Designing a nanobody against a cyanobacterial DUF2996 protein

The target is a DUF2996 domain-containing protein from Cyanobacteriota, or possibly one domain of it: MSETPETAAKRPVKEKAPALEDLPFAEFVGQHFVPKLGTALQEAGATDAVVELQDLAVQGRWGSYRFAVYFAKPELNAQKAFACGPRDRTLGTLEPFLIDERKITLDLLVFGVVQRLNAQKWLTIN

The starting binder is a nanobody: QVQLQESGGGLVQPGGSLRLSCAASGRISSSYVDSWFRQAPGKEREFVAVANLNVGSTFYADSVQGRFTVSRDDAKNTVYLQMNSLKPEDTAVYYCAIRDFPRDRLPILYWGQGTQVTVSS

A model of the two together, with the target as the first chain:
């Protein structure tokens, strides 16, 4: 009869299930961020959108446009840069991305990309 | 098939400087981005800089901002990484990379072989 000295009172009141953001970087980005971003772009009118992860860059293209999100390290909280532009072989200026955010979530990443693309009027929602 | 060859690595004292070169051969489309990465022993690879030099825009990792500069000599098809005020934590194998954006297919990433930079007294 092996007995653990642990009781419910000794454990934290609630143990939360691990968030998607706790996954290893490549798994989170490849299995969740990339697909969800692709879906979000399609819902915003970019029905031919292709999104992929390539060596710390999440890259996408659709129609006459493309974008990239560069992560400094394989970590969600890493420093990030964003660039977008016409598909005519030139990305635009590299800008800081989500630099003031203390907690990076899947929804924030997806919303951040879509918002940047909407600000450039490359997505037609209405 | 683009081939990249780094040079200029070596041993340097803290506070010193090195200039890495990355010579490219082969055909690249007119749309590409130059990058520098590094990997220290026992650590994951991280980018040092991403540069779209055609529009004069470079993004540096915070750890090297203000100390490292990317430039390009178009006549030599060579990208440089000027590294100043070097610190022991900059010790790593440095890789250059080109992310090529051809019109009709997904981006293609080409890597150099790497060059060792060691910062030690």
């Amino acid at each position: 009869m092996s007995e653990t000295p642990e009781t419910a009172a000794k454990r934290p009141v609630k143990e939360k299930a691990p968030a998607l953001e706790d996954l290893p970087f490549a798994e989170f980005v490849g299995q969740h961020f990339v697909p969800k971003l692709g879906t979000a772009l399609q819902e915003a009118g970019a029905t031919d959108a292709v999104v992929e992860l390539q060596d710390l860059a999440v890259q996408g293209r659709w129609g006459s446009y493309r974008f990239a999100v560069y992560f400094a390290k394989p970590e969600l909280n890493a420093q990030k840069a964003f660039a977008c532009g016409p598909r005519d072989r030139t990305l635009g200026t590299l800008e800081p991305f989500l630099i003031d955010e203390r907690k990076i979530t899947l929804d924030l990443l997806v919303f951040g990309v879509v918002q940047r693309l909407n600000a450039q009027k490359w997505l037609t929602i209405n | 098939q683009v081939q990249l060859q780094e040079s200029g690595g070596g041993l340097v004292q803290p506070g010193g400087s090195l200039r890495l070169s990355c010579a490219a051969s082969g055909r690249i489309s007119s749309s590409y981005v130059d990058s520098w990465f590094r990997q220290a022993p026992g650590k994951e690879r991280e980018f040092v800089a991403v540069a779209n030099l055609n529009v004069g825009s470079t993004f540096y990792a915070d750890s090297v901002q203000g100390r490292f500069t990317v430039s390009r000599d178009d006549a030599k098809n060579t990208v440089y990484l000027q590294m100043n005020s070097l610190k022991p934590e900059d010790t790593a194998v440095y890789y250059c990379a080109i992310r090529d954006f051809p019109r009709d297919r997904l981006p293609i990433l080409y890597w150099g072989q790497g060059t060792q930079v060691t910062v030690s007294s």

Numbering runs sequentially along each chain and follows no antibody scheme. Nothing here is measured in a lab: the structures and the effect of every mutation are computed predictions.

The site spans strands and loops of the target. The binder's CDR3 lies across target Q54, D55, Q59 and R66, while CDR1 and CDR2 meet the target loop from R87 to L94. CDR2 and the framework also cover a largely hydrophobic patch around target Y70, A72, A81 and L94. All mutations are in the binder, and each trial starts from the best design so far, called the working design.

Trial 1. L109Q changes a CDR3 leucine that rests against target Q54 and D55. The variant ranks about level with the start and is not kept. The glutamine only grazes those residues, binder P107 loses its backbone hydrogen bond to target Q54, and binder R103 gains contact with target D88. The leucine's packing appears dispensable.

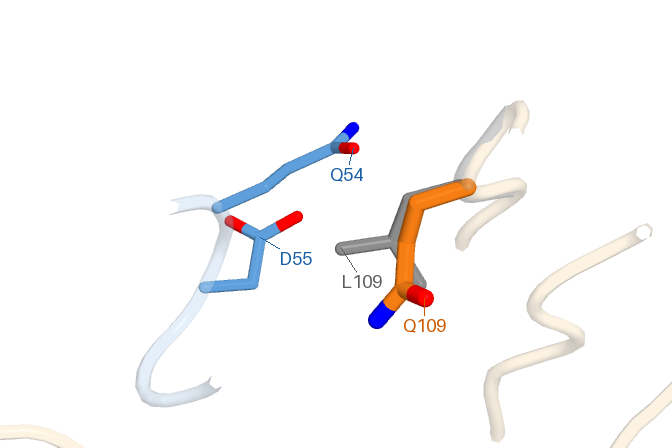
L109Q beside target Q54 and D55, with the old side chain gray, the new one orange and target residues blue. In every panel, a dashed line is a polar contact in that particular model; the text goes by what most predictions agree on, which may be fewer bonds.

Trial 2. S57M replaces a CDR2 serine that touches target T93 and hydrogen-bonds to the backbone of target L94, while L106Y replaces a CDR3 leucine lying against target V50, E52 and R61. The pair is predicted to diminish binding sharply and is dropped. No reliable pose emerges. Either larger side chain may crowd its surroundings.

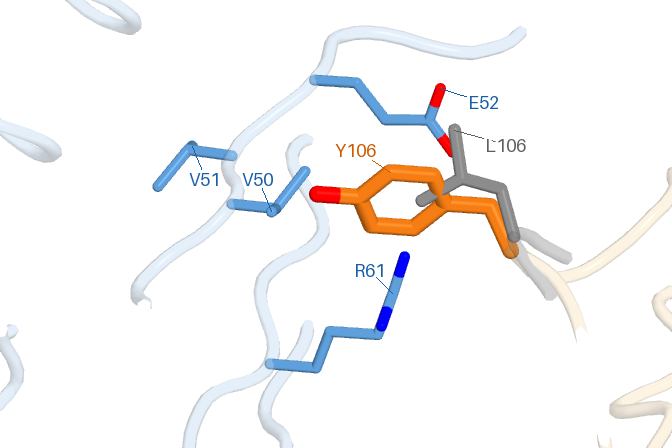
L106Y overlaid on the earlier pose, with target V50, V51, E52 and R61.

Trial 3. R103Y, at a CDR3 arginine that only brushes target R87, comes with L109Q, at the leucine against target Q54 and D55. This variant ranks higher and becomes the working design. Y103 lies against target R87 and D88, with a backbone hydrogen bond to the former, and Q109 hydrogen-bonds to target D55. Since L109Q alone changes little, R103Y probably drives the gain, perhaps by removing a positive charge near target arginines, though the two may cooperate.

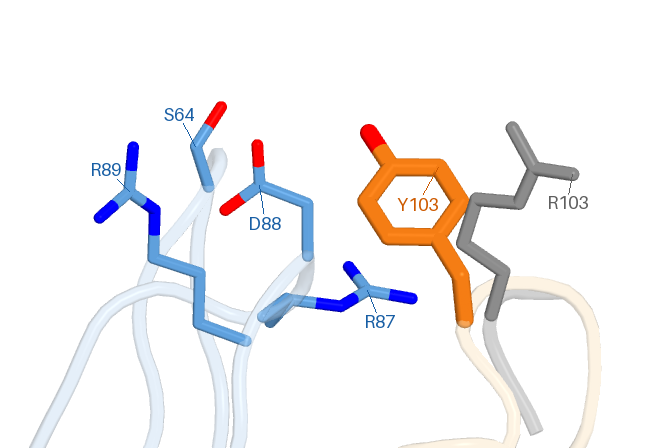
R103Y with target S64, R87, D88 and R89.

Trial 4. Y103L puts leucine in place of the tyrosine contacting target R87 and D88. The result is expected to be a much weaker binder, so tyrosine stays. The complex is too uncertain to read contacts from, but a purely hydrocarbon side chain may suit this charged target loop poorly.

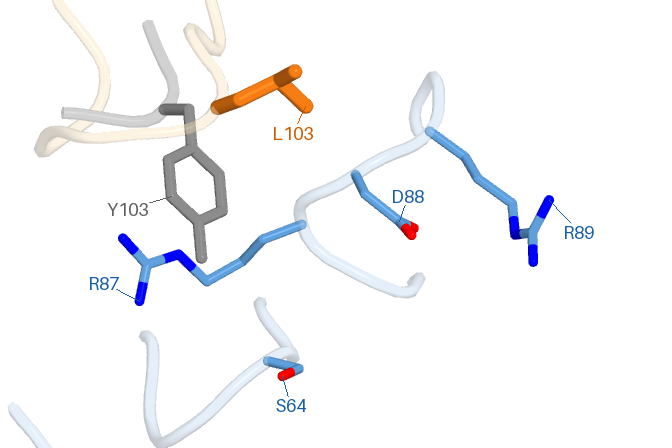
Y103L with target S64, R87, D88 and R89.

Trial 5. T58F and F59Q alter neighbours in CDR2. T58 scarcely reaches target L94, whereas F59 covers target Q79, K80, A81 and P96. The variant ranks far lower and is discarded. It has no dependable pose. Losing the ring at 59 is a plausible cause, but added bulk at 58 could also matter.

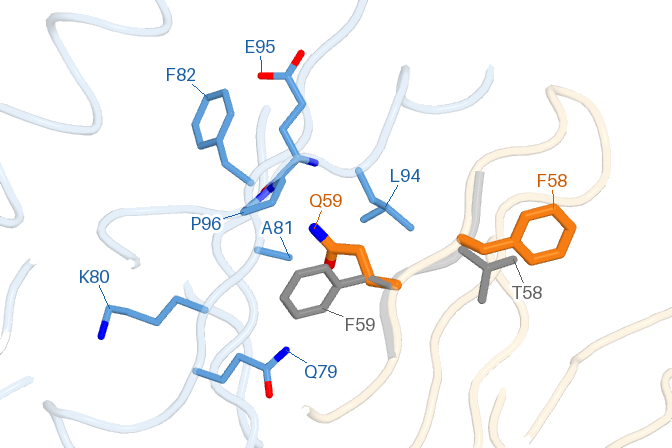
F59Q and T58F overlaid on the earlier pose, near target Q79, K80, A81, L94 and P96.

Trial 6. Y32D changes a CDR1 tyrosine that grazes target T90, and S57G removes the serine side chain that meets target T93 and the backbone of target L94. Together they are predicted to be very damaging, and neither is kept. The binder cannot be placed with confidence. The missing serine hydroxyl or the new negative charge could be responsible.

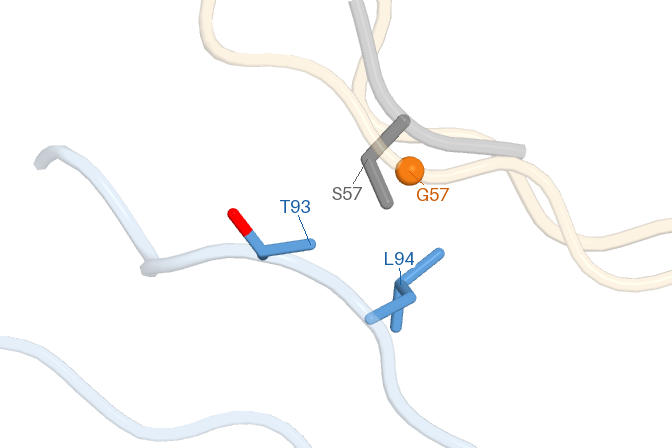
S57G with target T93 and L94.

Trial 7. P107G replaces a CDR3 proline resting on target Q59. It is predicted to boost binding greatly and enters the working design. The G107 backbone hydrogen-bonds to target Q54 and Q59. Binder L106 now also reaches target Q59 and G60, and binder Q109 gains a backbone hydrogen bond to target Q54, although binder F101 loses one to target R66. Glycine has the backbone NH and flexibility that proline lacks, which probably lets the loop settle against the target strands.

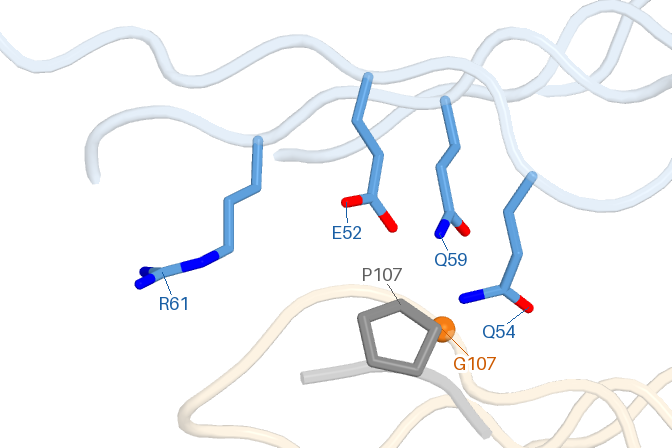
P107G with target E52, Q54, Q59 and R61.

Trial 8. A51T, R99N and Y103Q come together. In CDR2, A51 hardly touches target L94; in CDR3, R99 hydrogen-bonds to target Q54 and Q59, and Y103 contacts target R87 and D88. Ranking far lower, the variant is set aside. T51 stays marginal, Q103 keeps only the contact with target D88, and N99 makes none of the arginine's bonds. Binder G107 and Q109 also lose their backbone bonds to target Q54. Asparagine may be too short to sustain this network, though its effect is not isolated.

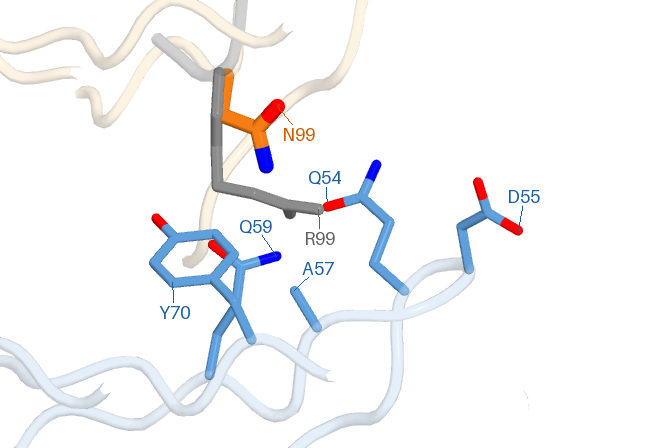
R99N with target Q54, D55, A57, Q59 and Y70.

Trial 9. A51I, F59E and G107Y replace the alanine near target L94, the ring over target Q79, K80, A81 and P96, and the glycine bonded to target Q54 and Q59. A much weaker binder is expected, and the working design stands. With no trustworthy pose, the cause is open: charge on a hydrophobic patch and crowding in CDR3 are both candidates.

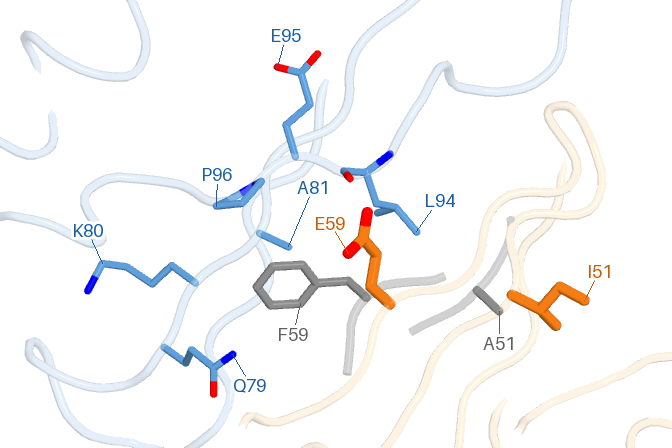
F59E and A51I overlaid on the earlier pose, near target Q79, K80, A81, L94 and P96.

Trial 10. N52W changes a CDR2 asparagine that hydrogen-bonds to target T90 and the backbone of target L91 and G92, while F59K replaces the ring over target Q79, K80, A81 and P96. The combination is predicted to be severely damaging and is dropped. Its placement is unresolved. Tryptophan probably cannot reproduce the asparagine's close bonds, and lysine may be a poor substitute for a flat ring.

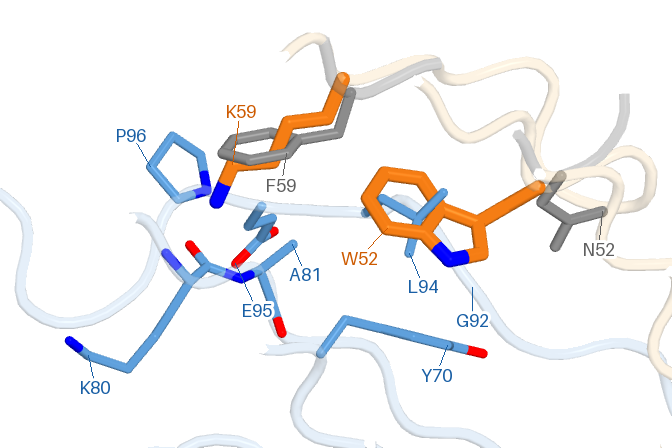
N52W and F59K overlaid on the earlier pose, near target Y70, K80, A81, G92 and L94.

Trial 11. R99L and Y103S replace the arginine bonded to target Q54 and Q59 and the tyrosine against target R87 and D88. The variant ranks far lower and is not carried forward. S103 still contacts target R87, and L99 leans on target Y70 but forms no hydrogen bonds. Binder G107 and Q109 again lose their backbone bonds to target Q54. The parallel with trial 8 suggests that R99 organizes this part of CDR3, although both trials also alter position 103.

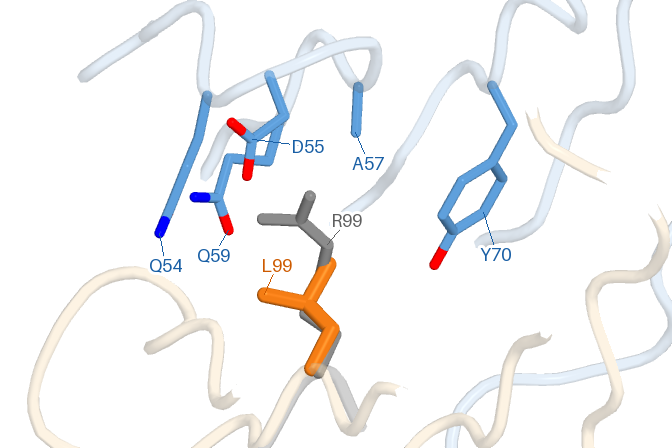
R99L with target Q54, D55, A57, Q59 and Y70.

Trial 12. S31T, F59W and Y103E span all three CDRs. S31 hydrogen-bonds to target R66 and touches target T90, F59 covers target Q79, K80, A81 and P96, and Y103 contacts target R87 and D88. The set is predicted to be advantageous, and all three join the working design. W59 gives up target P96 but adds target Y70, A72 and L94. T31 rests on target R89, E103 makes only glancing contacts, and binder G107 loses its bond to target Q54. The broader ring may help, as may a negative charge near target R61, R66 and R87, but no single mutation can be credited.

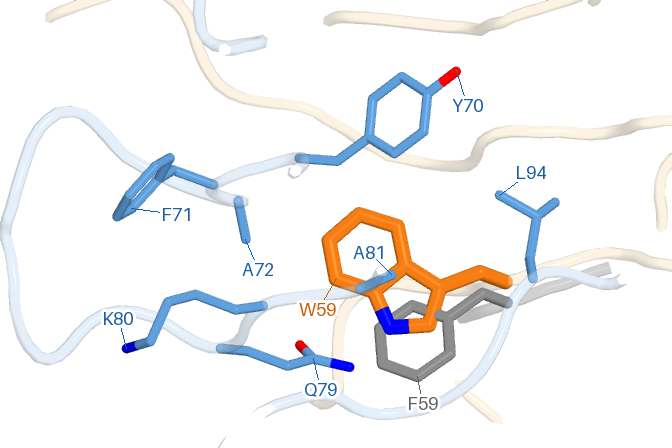
F59W with target Y70, A72, Q79, K80, A81 and L94.

Trial 13. N52I, V55L and F101I change the asparagine bonded to the backbone of target L91 and G92, a CDR2 valine skimming target G92 and T93, and a CDR3 ring against target R66 and L91. They are predicted to diminish binding greatly and are discarded. No convincing pose results. Isoleucine lacks the asparagine's hydrogen-bonding amide, a possible cause shared with trial 10, though the other changes may contribute.

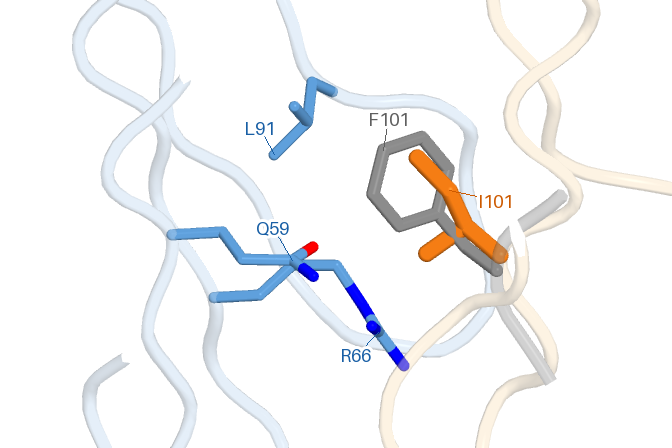
F101I overlaid on the earlier pose, with target Q59, R66 and L91.

Trial 14. I108T alters a CDR3 isoleucine that only brushes target Q54. It is predicted to be tolerated, without a gain, and is not kept. The threonine is equally peripheral, which probably explains the indifference, even though binder R105 loses its backbone hydrogen bond to target R66.

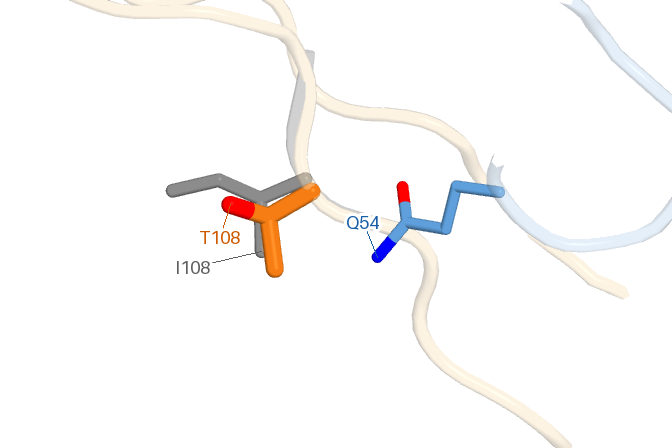
I108T with target Q54.

Trial 15. P102V replaces a CDR3 proline whose backbone hydrogen-bonds to target R66. The ranking hardly moves, and proline stays. Valine makes the same bond, suggesting that the backbone matters more here than the side chain.

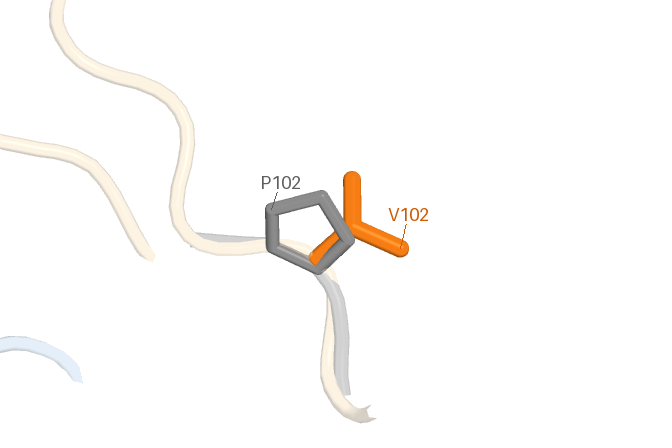
P102V, with no target residue close enough to be drawn.

Trial 16. T31I and T58I replace threonines that rest on target R89 and graze target L94, respectively. Predicted binding is essentially unchanged, and neither is adopted. I31 adds contact with target T90, while I58 remains marginal. Both positions seem to have room for a somewhat larger side chain.

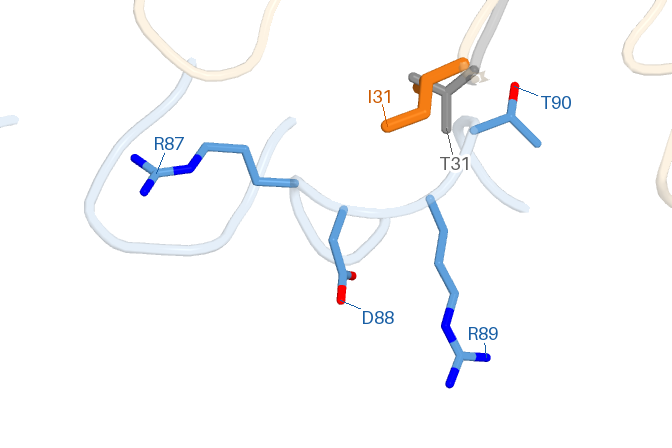
T31I with target R87, D88, R89 and T90.

Trial 17. T58S trims the threonine near target L94, and R105I replaces a CDR3 arginine whose backbone hydrogen-bonds to target R66. The variant ranks lower and is dropped. S58 remains marginal, and I105 loses the bond and only grazes target R61. That bond also disappears without penalty in trial 14, so the contacts do not explain the decline.

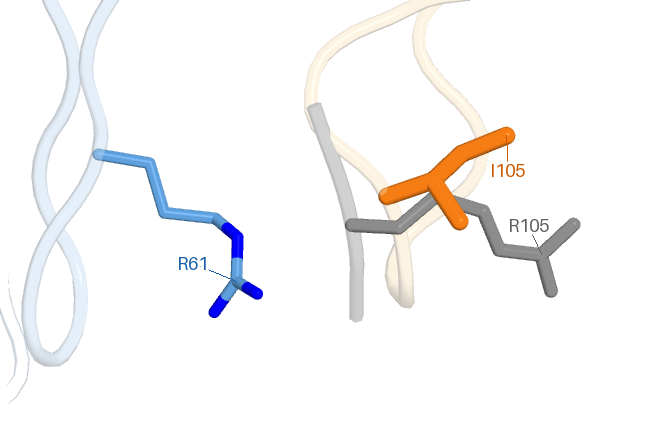
R105I with target R61.

The best design overall comes from trial 12. It carries S31T, F59W, R103E, P107G and L109Q relative to the start, ranks far higher, and has a confidently predicted interface.

Its sequence is: QVQLQESGGGLVQPGGSLRLSCAASGRISSTYVDSWFRQAPGKEREFVAVANLNVGSTWYADSVQGRFTVSRDDAKNTVYLQMNSLKPEDTAVYYCAIRDFPEDRLGIQYWGQGTQVTVSS

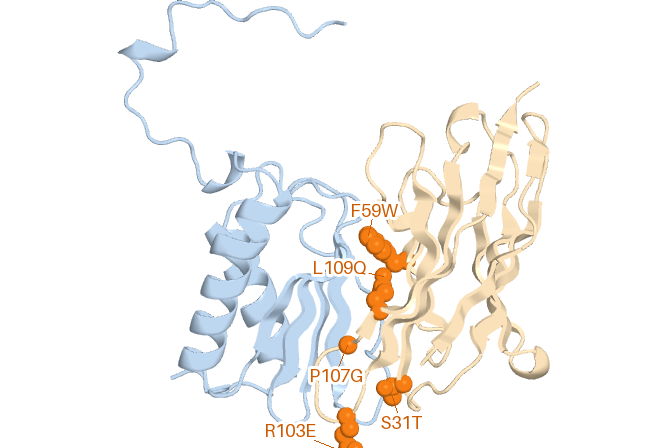
The final complex, with the target pale blue, the binder pale orange and side chains that differ from the start as orange spheres.

For this target, the predictions favor a large aromatic residue at binder position 59, covering the patch around target Y70, A81 and L94 alongside binder F47 and V50. They favor small polar side chains, binder N52 and S57, that hydrogen-bond to the backbone of the target loop. In CDR3 they favor R99 and, most clearly, G107, which engage target Q54 and Q59, with binder F101 and L106 packed nearby. Binder position 103 does well with tyrosine or glutamate, while 31, 58, 102, 108 and 109 accept some variation.

The predictions argue against leucine at binder position 103. Less certainly, because these mutations occur only in combinations, they also disfavor glutamine or charged residues at 59, hydrophobic replacements at 52, shorter side chains at 99, loss of the serine at 57, and tyrosine at 106 or 107.